# Tuning a helical minibinder against a Streptomyces anti-sigma factor antagonist

Target, an anti-sigma factor antagonist from Streptomyces: MYSFAASGLQTPAPSAIGEADIAITVTTTKCGTTVTVSGEIDFASSAALRKALMAAVAAHDGGPGAITLDLSRVTFCDCSGLNVLLTVRDVARREHHLLVIGAAGRPVRRLLEVTGTAGLFAGSP

Starting binder, 77 residues: SDEEIADIRRFIRRGPRYHVILREQLAEAQRALRSGEGGDPRAIRERIAQLKSDIRRAKELIAALFRRLRESIAALQ

The predicted pose of the binder on its target:
């Protein structure tokens, strides 16, 4: 009966994190919300990114300031990832918030440049 | 530059598969709405609207990539 207290009575919920190679951290302060993303943003991981960003937008209500994305540790991003960012930007704007890219590495900067979308995220060059 | 062209080609390679997946998700949501299955009809209608927007935007992004690719190739000549 000793292992009875460990976990013998019930099975913990399985991890909801699949094989997506992405890590997302949300920090909310009275100065604003920062979402930090690392790893690869492709179709496989884009659903997790969308869910996290939408939750951050919903949780941001009533706070001053912008929702800032730190994408400096994102090693790859494609059109599926960019589409998520644009969708969340549209949602945030309807809630009267700005979604800005505060930092981006080369892969993200290249995608934004070649698609002509960098200005939509209000990040000054 | 050759580096920019290579990057653009990598971005474009993913476009058609992404577009197909979005269209299949739209068709599935539309079927769920028609059958009355899949939960709250309002939520399903919102999902349909979002999928249609995603599809339109995906086409726009892919077109922008092709335009930039053509410009970059022309600049090498």
């Amino acid at each position: 009966m000793y292992s009875f207290a460990a976990s013998g009575l019930q099975t913990p919920a399985p991890s909801a994190i699949g094989e997506a190679d992405i890590a997302i951290t949300v920090t909310t302060t009275k100065c604003g919300t920062t979402v930090t993303v690392s790893g690869e943003i492709d179709f496989a991981s884009s659903a997790a990114l969308r869910k996290a960003l939408m939750a951050a937008v919903a949780a941001h209500d009533g706070g001053p300031g912008a929702i800032t994305l730190d994408l400096s540790r994102v090693t790859f991003c494609d059109c599926s990832g960019l589409n998520v960012l644009l969708t969340v930007r549209d949602v945030a704007r309807r809630e009267h918030h700005l979604l800005v890219i505060g930092a981006a590495g080369r892969p993200v900067r290249r995608l934004l440049e070649v698609t002509g979308t960098a200005g939509l995220f209000a990040g000054s060059p | 530059s050759d580096e920019e062209i290579a990057d653009i080609r990598r971005f474009i390679r993913r476009g058609p598969r992404y577009h197909v997946i979005l269209r299949e998700q739209l068709a599935e949501a539309q079927r769920a709405l028609r059958s009355g299955e899949g939960g709250d009809p309002r939520a399903i209608r919102e999902r349909i609207a979002q999928l249609k927007s995603d599809i339109r935007r995906a086409k726009e992004l892919i077109a922008a990539l092709f335009r930039r690719l053509r410009e970059s190739i022309a600049a090498l000549q």

The site spans two helical stretches of the target, Cys79 to Asp90 and Arg110 to Thr115, plus loops carrying Phe43, Phe76 and Asp78. The binder lays two helices across this mix of hydrophobic and charged surface. All structures and outcomes here are computed predictions, with no experimental check.

Each variant is built on the running best, initially the starting design. Swapped residues belong to the binder, and their contact partners to the target.

## 1. I8V/Y18V/R57D/A64F

Ile8 rests on target Val114, which Ala64 grazes. Tyr18 and Arg57 both hydrogen-bond to target Asn83, and Arg57 also pairs with Asp90. This variant is predicted to bind far worse and has no reliable pose. Charge repulsion between the new Asp57 and target Asp90 is a plausible contributor.

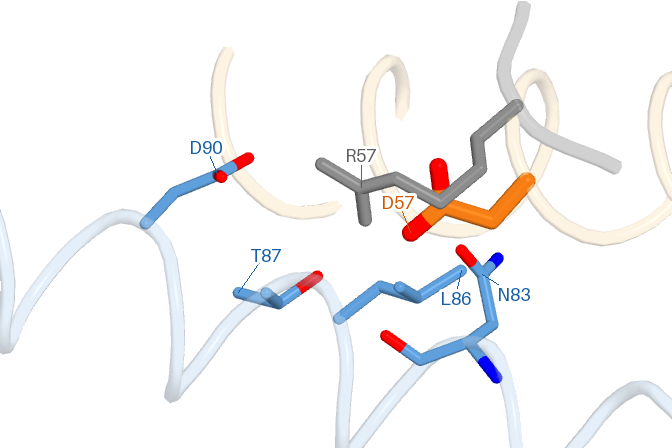
R57D overlaid on the earlier pose, with the old side chain gray, the new one orange, and target Asn83, Leu86, Thr87 and Asp90 blue. These views use one predicted model apiece and draw its polar contacts as dashes; the description keeps to bonds found in a majority of the models.

## 2. D7V/I8V/Q50L/R57M

Asp7 and Arg57 form salt bridges with target Arg110 and Asp90, Ile8 touches Val114, and Gln50 hydrogen-bonds to Thr87. The predicted effect is strongly negative, leaving the binder's placement uncertain. Nonpolar replacements cannot keep either salt bridge, which probably matters.

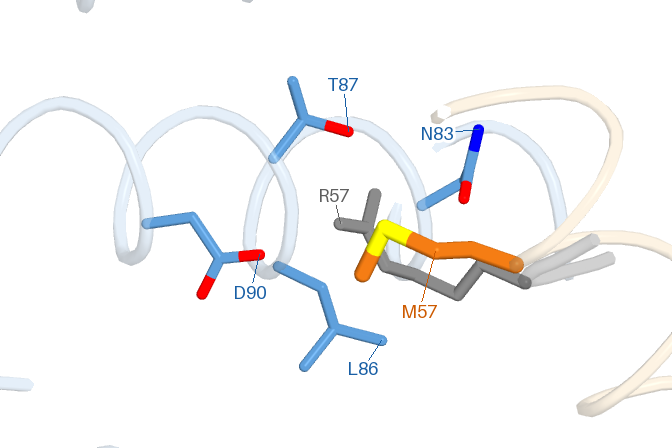
R57M beside target Asn83, Leu86, Thr87 and Asp90.

## 3. E3N/Y18F/D54Y/A58P

Glu3 pairs with target Arg106, while Tyr18 and Asp54 hydrogen-bond to Asn83, which Ala58 brushes. The variant badly underperforms in silico, with no dependable pose. Phenylalanine lacks tyrosine's hydroxyl, and proline may kink the binder's second helix.

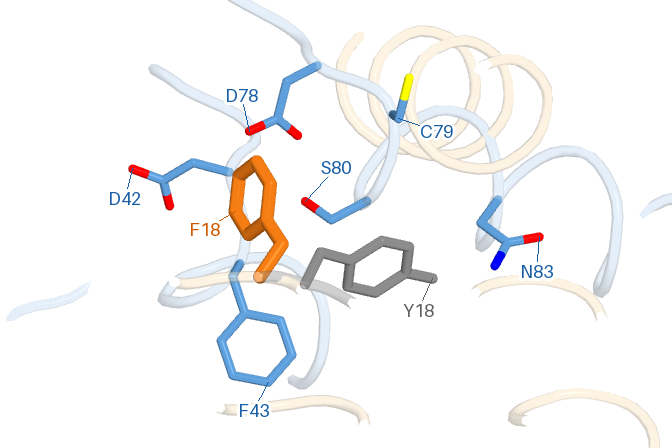
Y18F overlaid on the earlier pose, near target Phe43, Ser80 and Asn83.

## 4. Y18I/I21V/L61N/R68I

Tyr18 and Ile21 lean on target Phe43, Leu61 sits against Leu82, Leu86 and Thr115, and Arg68 pairs with Glu113. These swaps are predicted to destabilize the complex severely, and no clear pose emerges. Burying a polar asparagine against leucines is one likely cost.

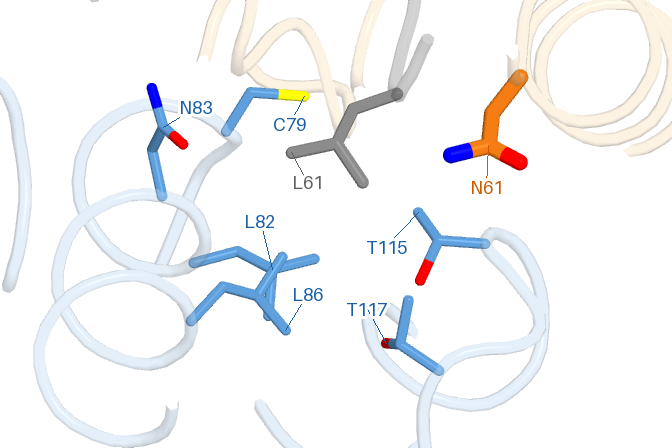
L61N overlaid on the earlier pose, near target Leu82, Leu86 and Thr115.

## 5. Y18S/Q25W/R57N/L61V

Tyr18 contacts target Phe43, Ser80 and Asn83, Gln25 skims Phe43, and Arg57 and Leu61 share Leu86. The variant is predicted to bind worse.

Ser18 retains only target Phe43, which Trp25 also meets. Asn57 hydrogen-bonds to Thr87 and Asp90 without a salt bridge, and Val61 touches Cys79 and Leu82. New contacts, including a backbone hydrogen bond between binder Phe11 and target Cys79, apparently fail to repay the losses around Asn83 and Asp90.

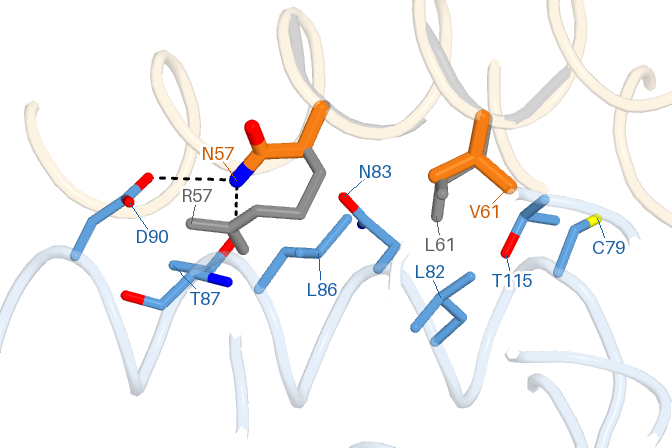
R57N/L61V near target Cys79, Leu82, Leu86 and Asp90, with the old binder overlaid on the new pose.

## 6. R10M/F11Y/R14Y/E37T

Arg10 and Arg14 lie against target Phe76, and Arg14 pairs with Asp78. Phe11 contacts Arg110, Leu111 and Val114, while Glu37, in the binder's loop, has no steady partner. The predicted effect is large and negative.

Met10 keeps target Phe76, but Tyr11 loses Val114 and Tyr14 hardly reaches Asp78. Losing that salt bridge, and the one from binder Arg68 to target Glu113, probably contributes.

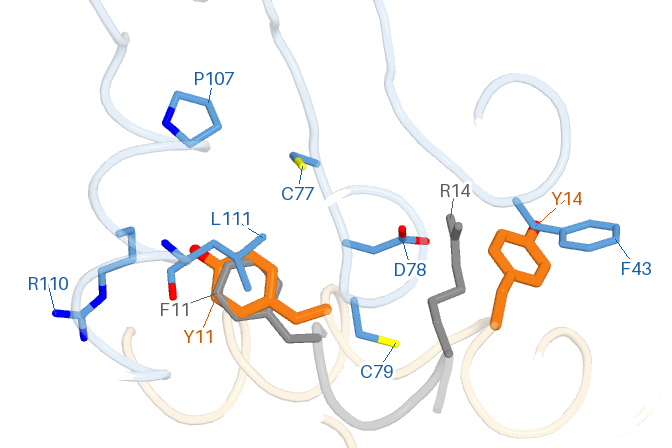
F11Y/R14Y beside target Asp78, Arg110 and Leu111.

## 7. D7L/R10L/Y18R/R68S

Asp7 and Arg68 pair with target Arg110 and Glu113, while Arg10 touches Phe76 and Tyr18 touches Phe43. This set is predicted to bind much worse and yields no trustworthy pose. Giving up salt bridges on both helices along with an aromatic ring may be too costly.

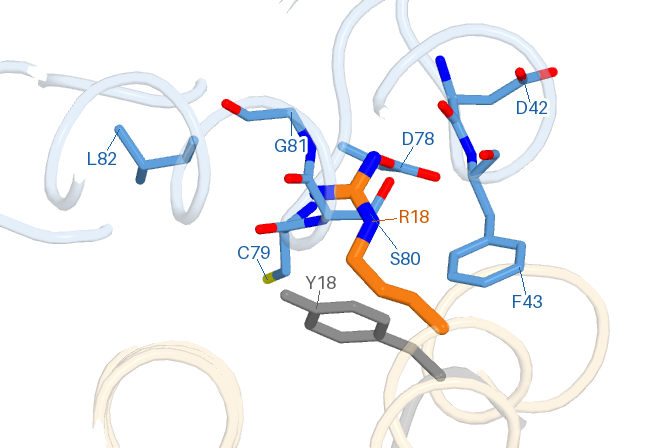
Y18R overlaid on the earlier pose, near target Asp42, Phe43 and Asp78.

## 8. E4L/Y18W/I21F/I44V

Glu4 touches target Val114, Tyr18 spans Phe43, Ser80 and Asn83, and Ile21 meets Phe43. Ile44 has no steady target contact. The variant outperforms the start in silico and becomes the running best, so all four swaps carry forward.

Trp18 adds target Cys79 while giving up tyrosine's hydrogen bond, Phe21 stays on Phe43, and Leu4 meets Arg110. Binder Arg68 gains a hydrogen bond to the target Val114 backbone, though binder Arg14 loses Asp78. Larger aromatic faces may cover this surface better, but no swap is tested alone.

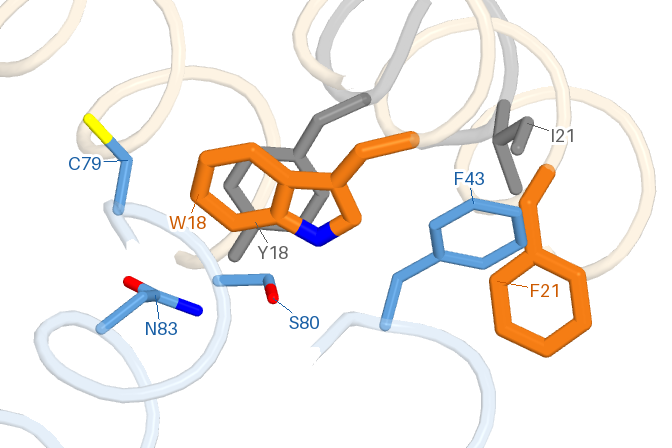
Y18W/I21F beside target Phe43, Cys79, Ser80 and Asn83.

## 9. F11L/D54E/L61F/I62V

Phe11 nestles against target Arg110, Leu111 and Val114, and Asp54 now bonds with target Arg50 and Asn83. Leu61 covers Cys79, Leu82, Asn83 and Leu86, with Ile62 grazing Cys79. The swaps are predicted to destabilize the complex greatly, and the pose is unresolved. Each keeps its chemical character, so poor shape fit seems likely.

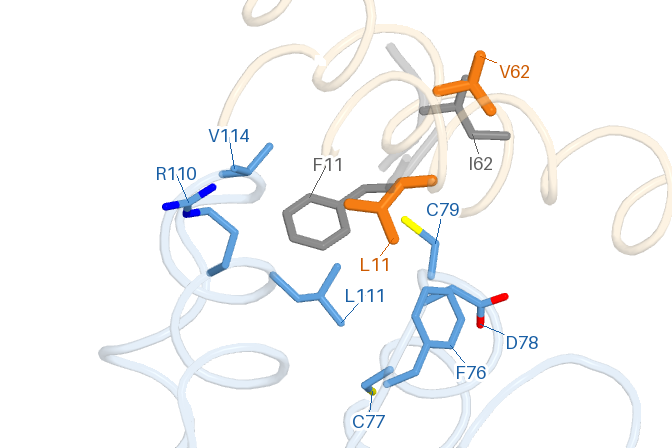
F11L/I62V beside target Cys79, Arg110, Leu111 and Val114.

## 10. L4H/I8R/R14H/R68L

Leu4 rests on target Arg110, and Arg14 now pairs with Asp42. Ile8 skims Val114, whose backbone accepts a hydrogen bond from Arg68. In silico, the variant underperforms by a wide margin and lacks a credible pose. Leucine cannot supply that hydrogen bond, and mostly neutral histidine probably pairs poorly with aspartate.

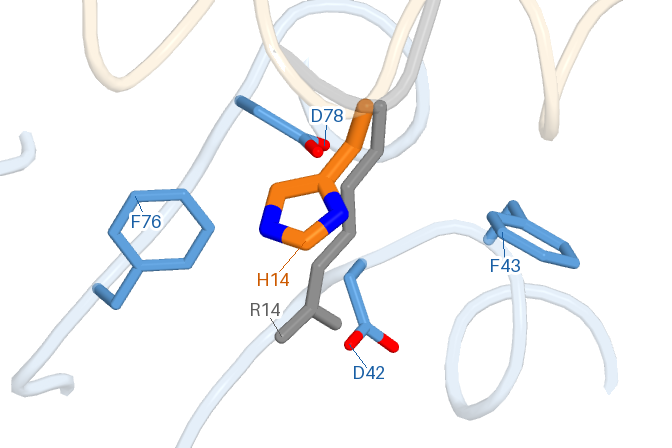
R14H overlaid on the earlier pose, near target Asp42, Phe43, Phe76 and Asp78.

## 11. E3D/R14L/F21E/L65I

Glu3 and Arg14 pair with target Arg106 and Asp42, Phe21 lies on Phe43, and Leu65 touches Cys79 and Thr115. The result is predicted to bind far worse.

Asp3 keeps its salt bridge and Glu21 still reaches target Phe43, but Leu14 only brushes Asp78 and Ile65 loses Cys79. Removing a positive charge and adding a negative one near the target's acidic loop residues may explain the drop.

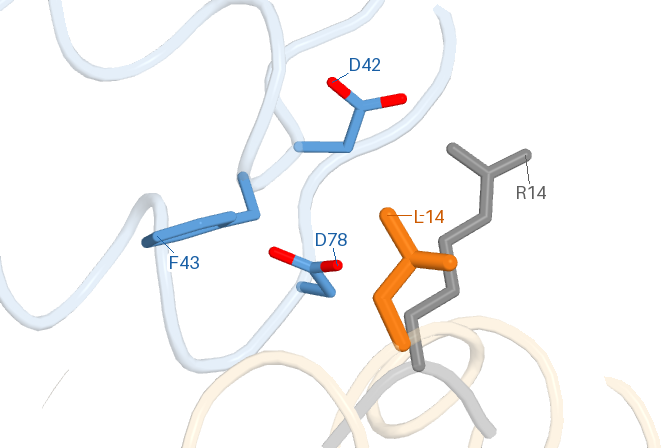
R14L beside target Asp42, Phe43 and Asp78.

## 12. R10M/F11I/R57D/L61M

Arg10 grazes target Phe76 and Asp78, Phe11 sits on Leu111 and its neighbors, Arg57 pairs with Asp90, and Leu61 contacts Leu82 and Leu86. The predicted effect is sharply negative, with no settled pose. An acid again replaces the partner of target Asp90, and losing the Phe11 ring may compound the damage.

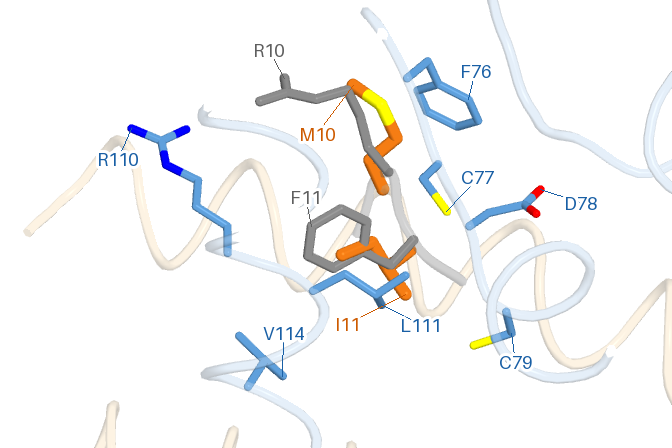
F11I/R10M beside target Phe76, Asp78, Arg110 and Leu111.

## 13. F11V/F21Y/L61F/L65D

All four outgoing residues are hydrophobic, touching target Leu111, Phe43, Leu82 and Cys79 respectively, among others. Replacing them is predicted to destabilize the complex heavily, and the new contacts cannot be assigned. Valine may leave a gap, phenylalanine may crowd Leu61's spot, and aspartate is costly to bury.

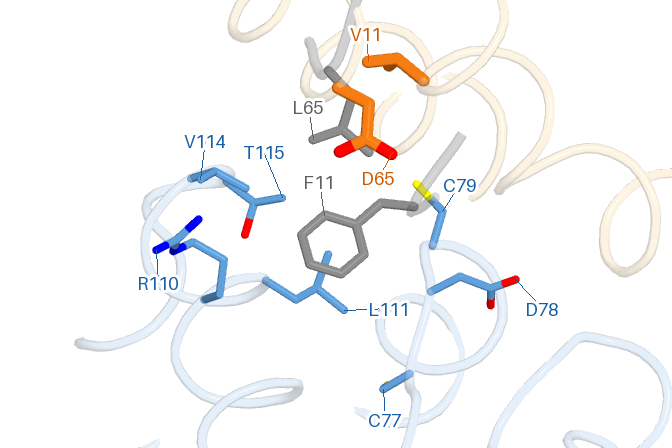
F11V/L65D overlaid on the earlier pose, near target Cys79, Leu111, Val114 and Thr115.

## 14. W18Y/F21Y/R57W/L65Y

Trp18 and Phe21 share target Phe43, Arg57 bonds with Thr87 and Asp90, and Leu65 meets Cys79 and Thr115. The variant greatly underperforms in silico, without a convincing pose. Tyr18 is compatible with docking in the starting design, so suspicion falls more on the bulky rings at binder positions 57 and 65.

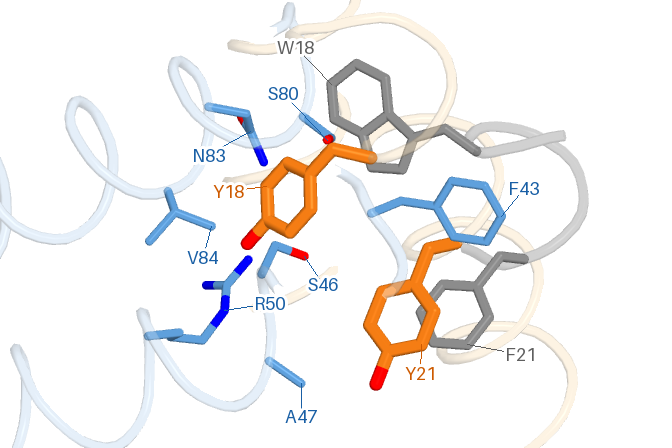
W18Y/F21Y overlaid on the earlier pose, near target Phe43, Ser80 and Asn83.

## 15. L4D/R17F/Q50S/R57K

Leu4 touches target Arg110, Arg17 touches Phe43, and binder Gln50 skims target Arg50 and Thr87. Arg57 engages Asn83, Leu86, Thr87 and Asp90. This combination is predicted to bind much worse.

Asp4 gains a salt bridge with target Arg110 and Ser50 hydrogen-bonds to target Arg50, but Phe17 has no steady contact. Lys57 keeps only the Asp90 salt bridge, suggesting that arginine's packing and hydrogen bonding matter alongside its charge.

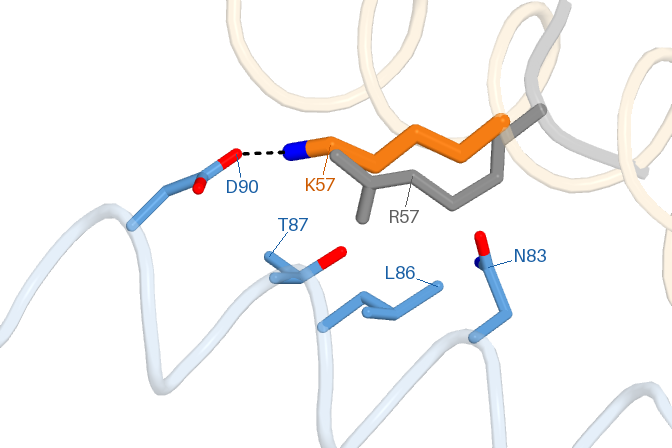
R57K beside target Asn83, Leu86, Thr87 and Asp90.

## 16. D54G/R57Q/L61M/L65D

Asp54 and Arg57 pair with target Arg50 and Asp90, and Leu61 and Leu65 both touch Cys79. The predicted effect is strongly negative, and no firm placement is found. The binder's second helix probably suffers from losing both salt bridges while acquiring a flexible glycine and a charge on its hydrophobic face.

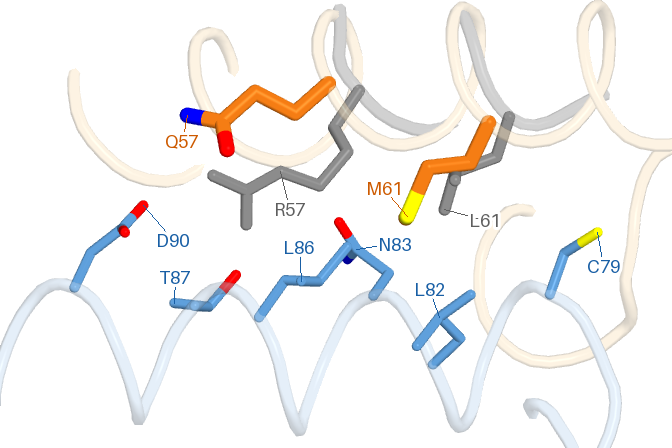
R57Q/L61M overlaid on the earlier pose, near target Leu82, Asn83, Leu86 and Asp90.

## 17. P16E/E37T/A43D/R47Y

Pro16 lies in the binder's first helix, Glu37 in its loop, and Ala43 and Arg47 in its second helix. None steadily contacts the target. The variant is predicted to bind far better and becomes the running best.

The pose shifts, yet among the new residues only Tyr47 even grazes the target, at Tyr2, Ser3 and Leu9. Binder Ile8 regains target Val114, binder Arg14 trades Asp42 for Asp78 and Phe76, and binder Trp18 leaves Phe43. These contacts do not clearly explain so large a gain. Removing proline may steady the first helix, but that swap is not isolated.

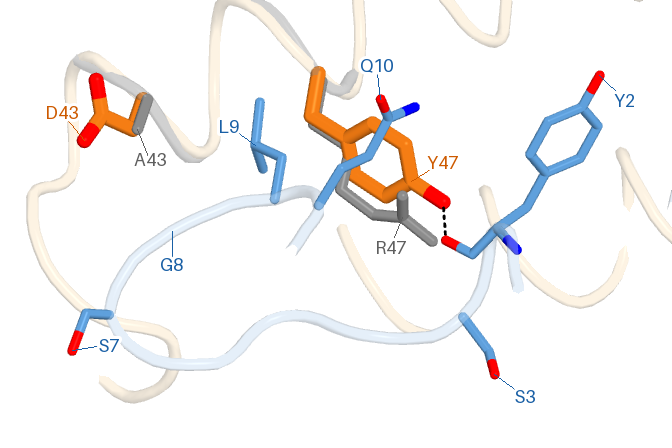
R47Y/A43D near target Tyr2, Ser3 and Leu9, with the old binder overlaid on the new pose.

## What this target wants

The overall best is variant 17, which retains the swaps of variant 8. It has a confidently modelled interface and is predicted to bind far better than the start.

Final binder: SDELIADIRRFIRRGERWHVFLREQLAEAQRALRSGTGGDPRDVREYIAQLKSDIRRAKELIAALFRRLRESIAALQ

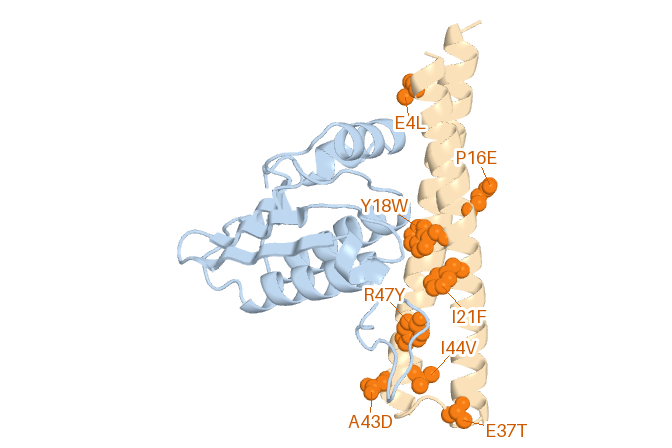
The final complex, with the target pale blue, the binder pale orange, and side chains that differ from the start as orange spheres.

Because swaps always come in groups, preferences at single positions are inferences. On the binder's first helix, the predictions favor phenylalanine at 11 against target Arg110, Leu111 and Val114, flanked by an acid at 7 for Arg110 and arginine at 14 for Asp78. They also favor a large aromatic at 18, with tryptophan covering target Cys79, Ser80 and Asn83.

On the second helix, they favor aspartate at 54 for target Arg50 and Asn83, and arginine at 57 for Asn83, Leu86 and Asp90. Leucines at 61 and 65 cover the target surface from Cys79 and Leu82 to Val114 and Thr115, and arginine at 68 pairs with Glu113.

The predictions argue against removing those charges, resizing Phe11 or Leu61, putting polar residues at 61 or 65, or placing proline within a helix. They favor keeping this core intact while adjusting the neighboring aromatics and the positions outside the interface.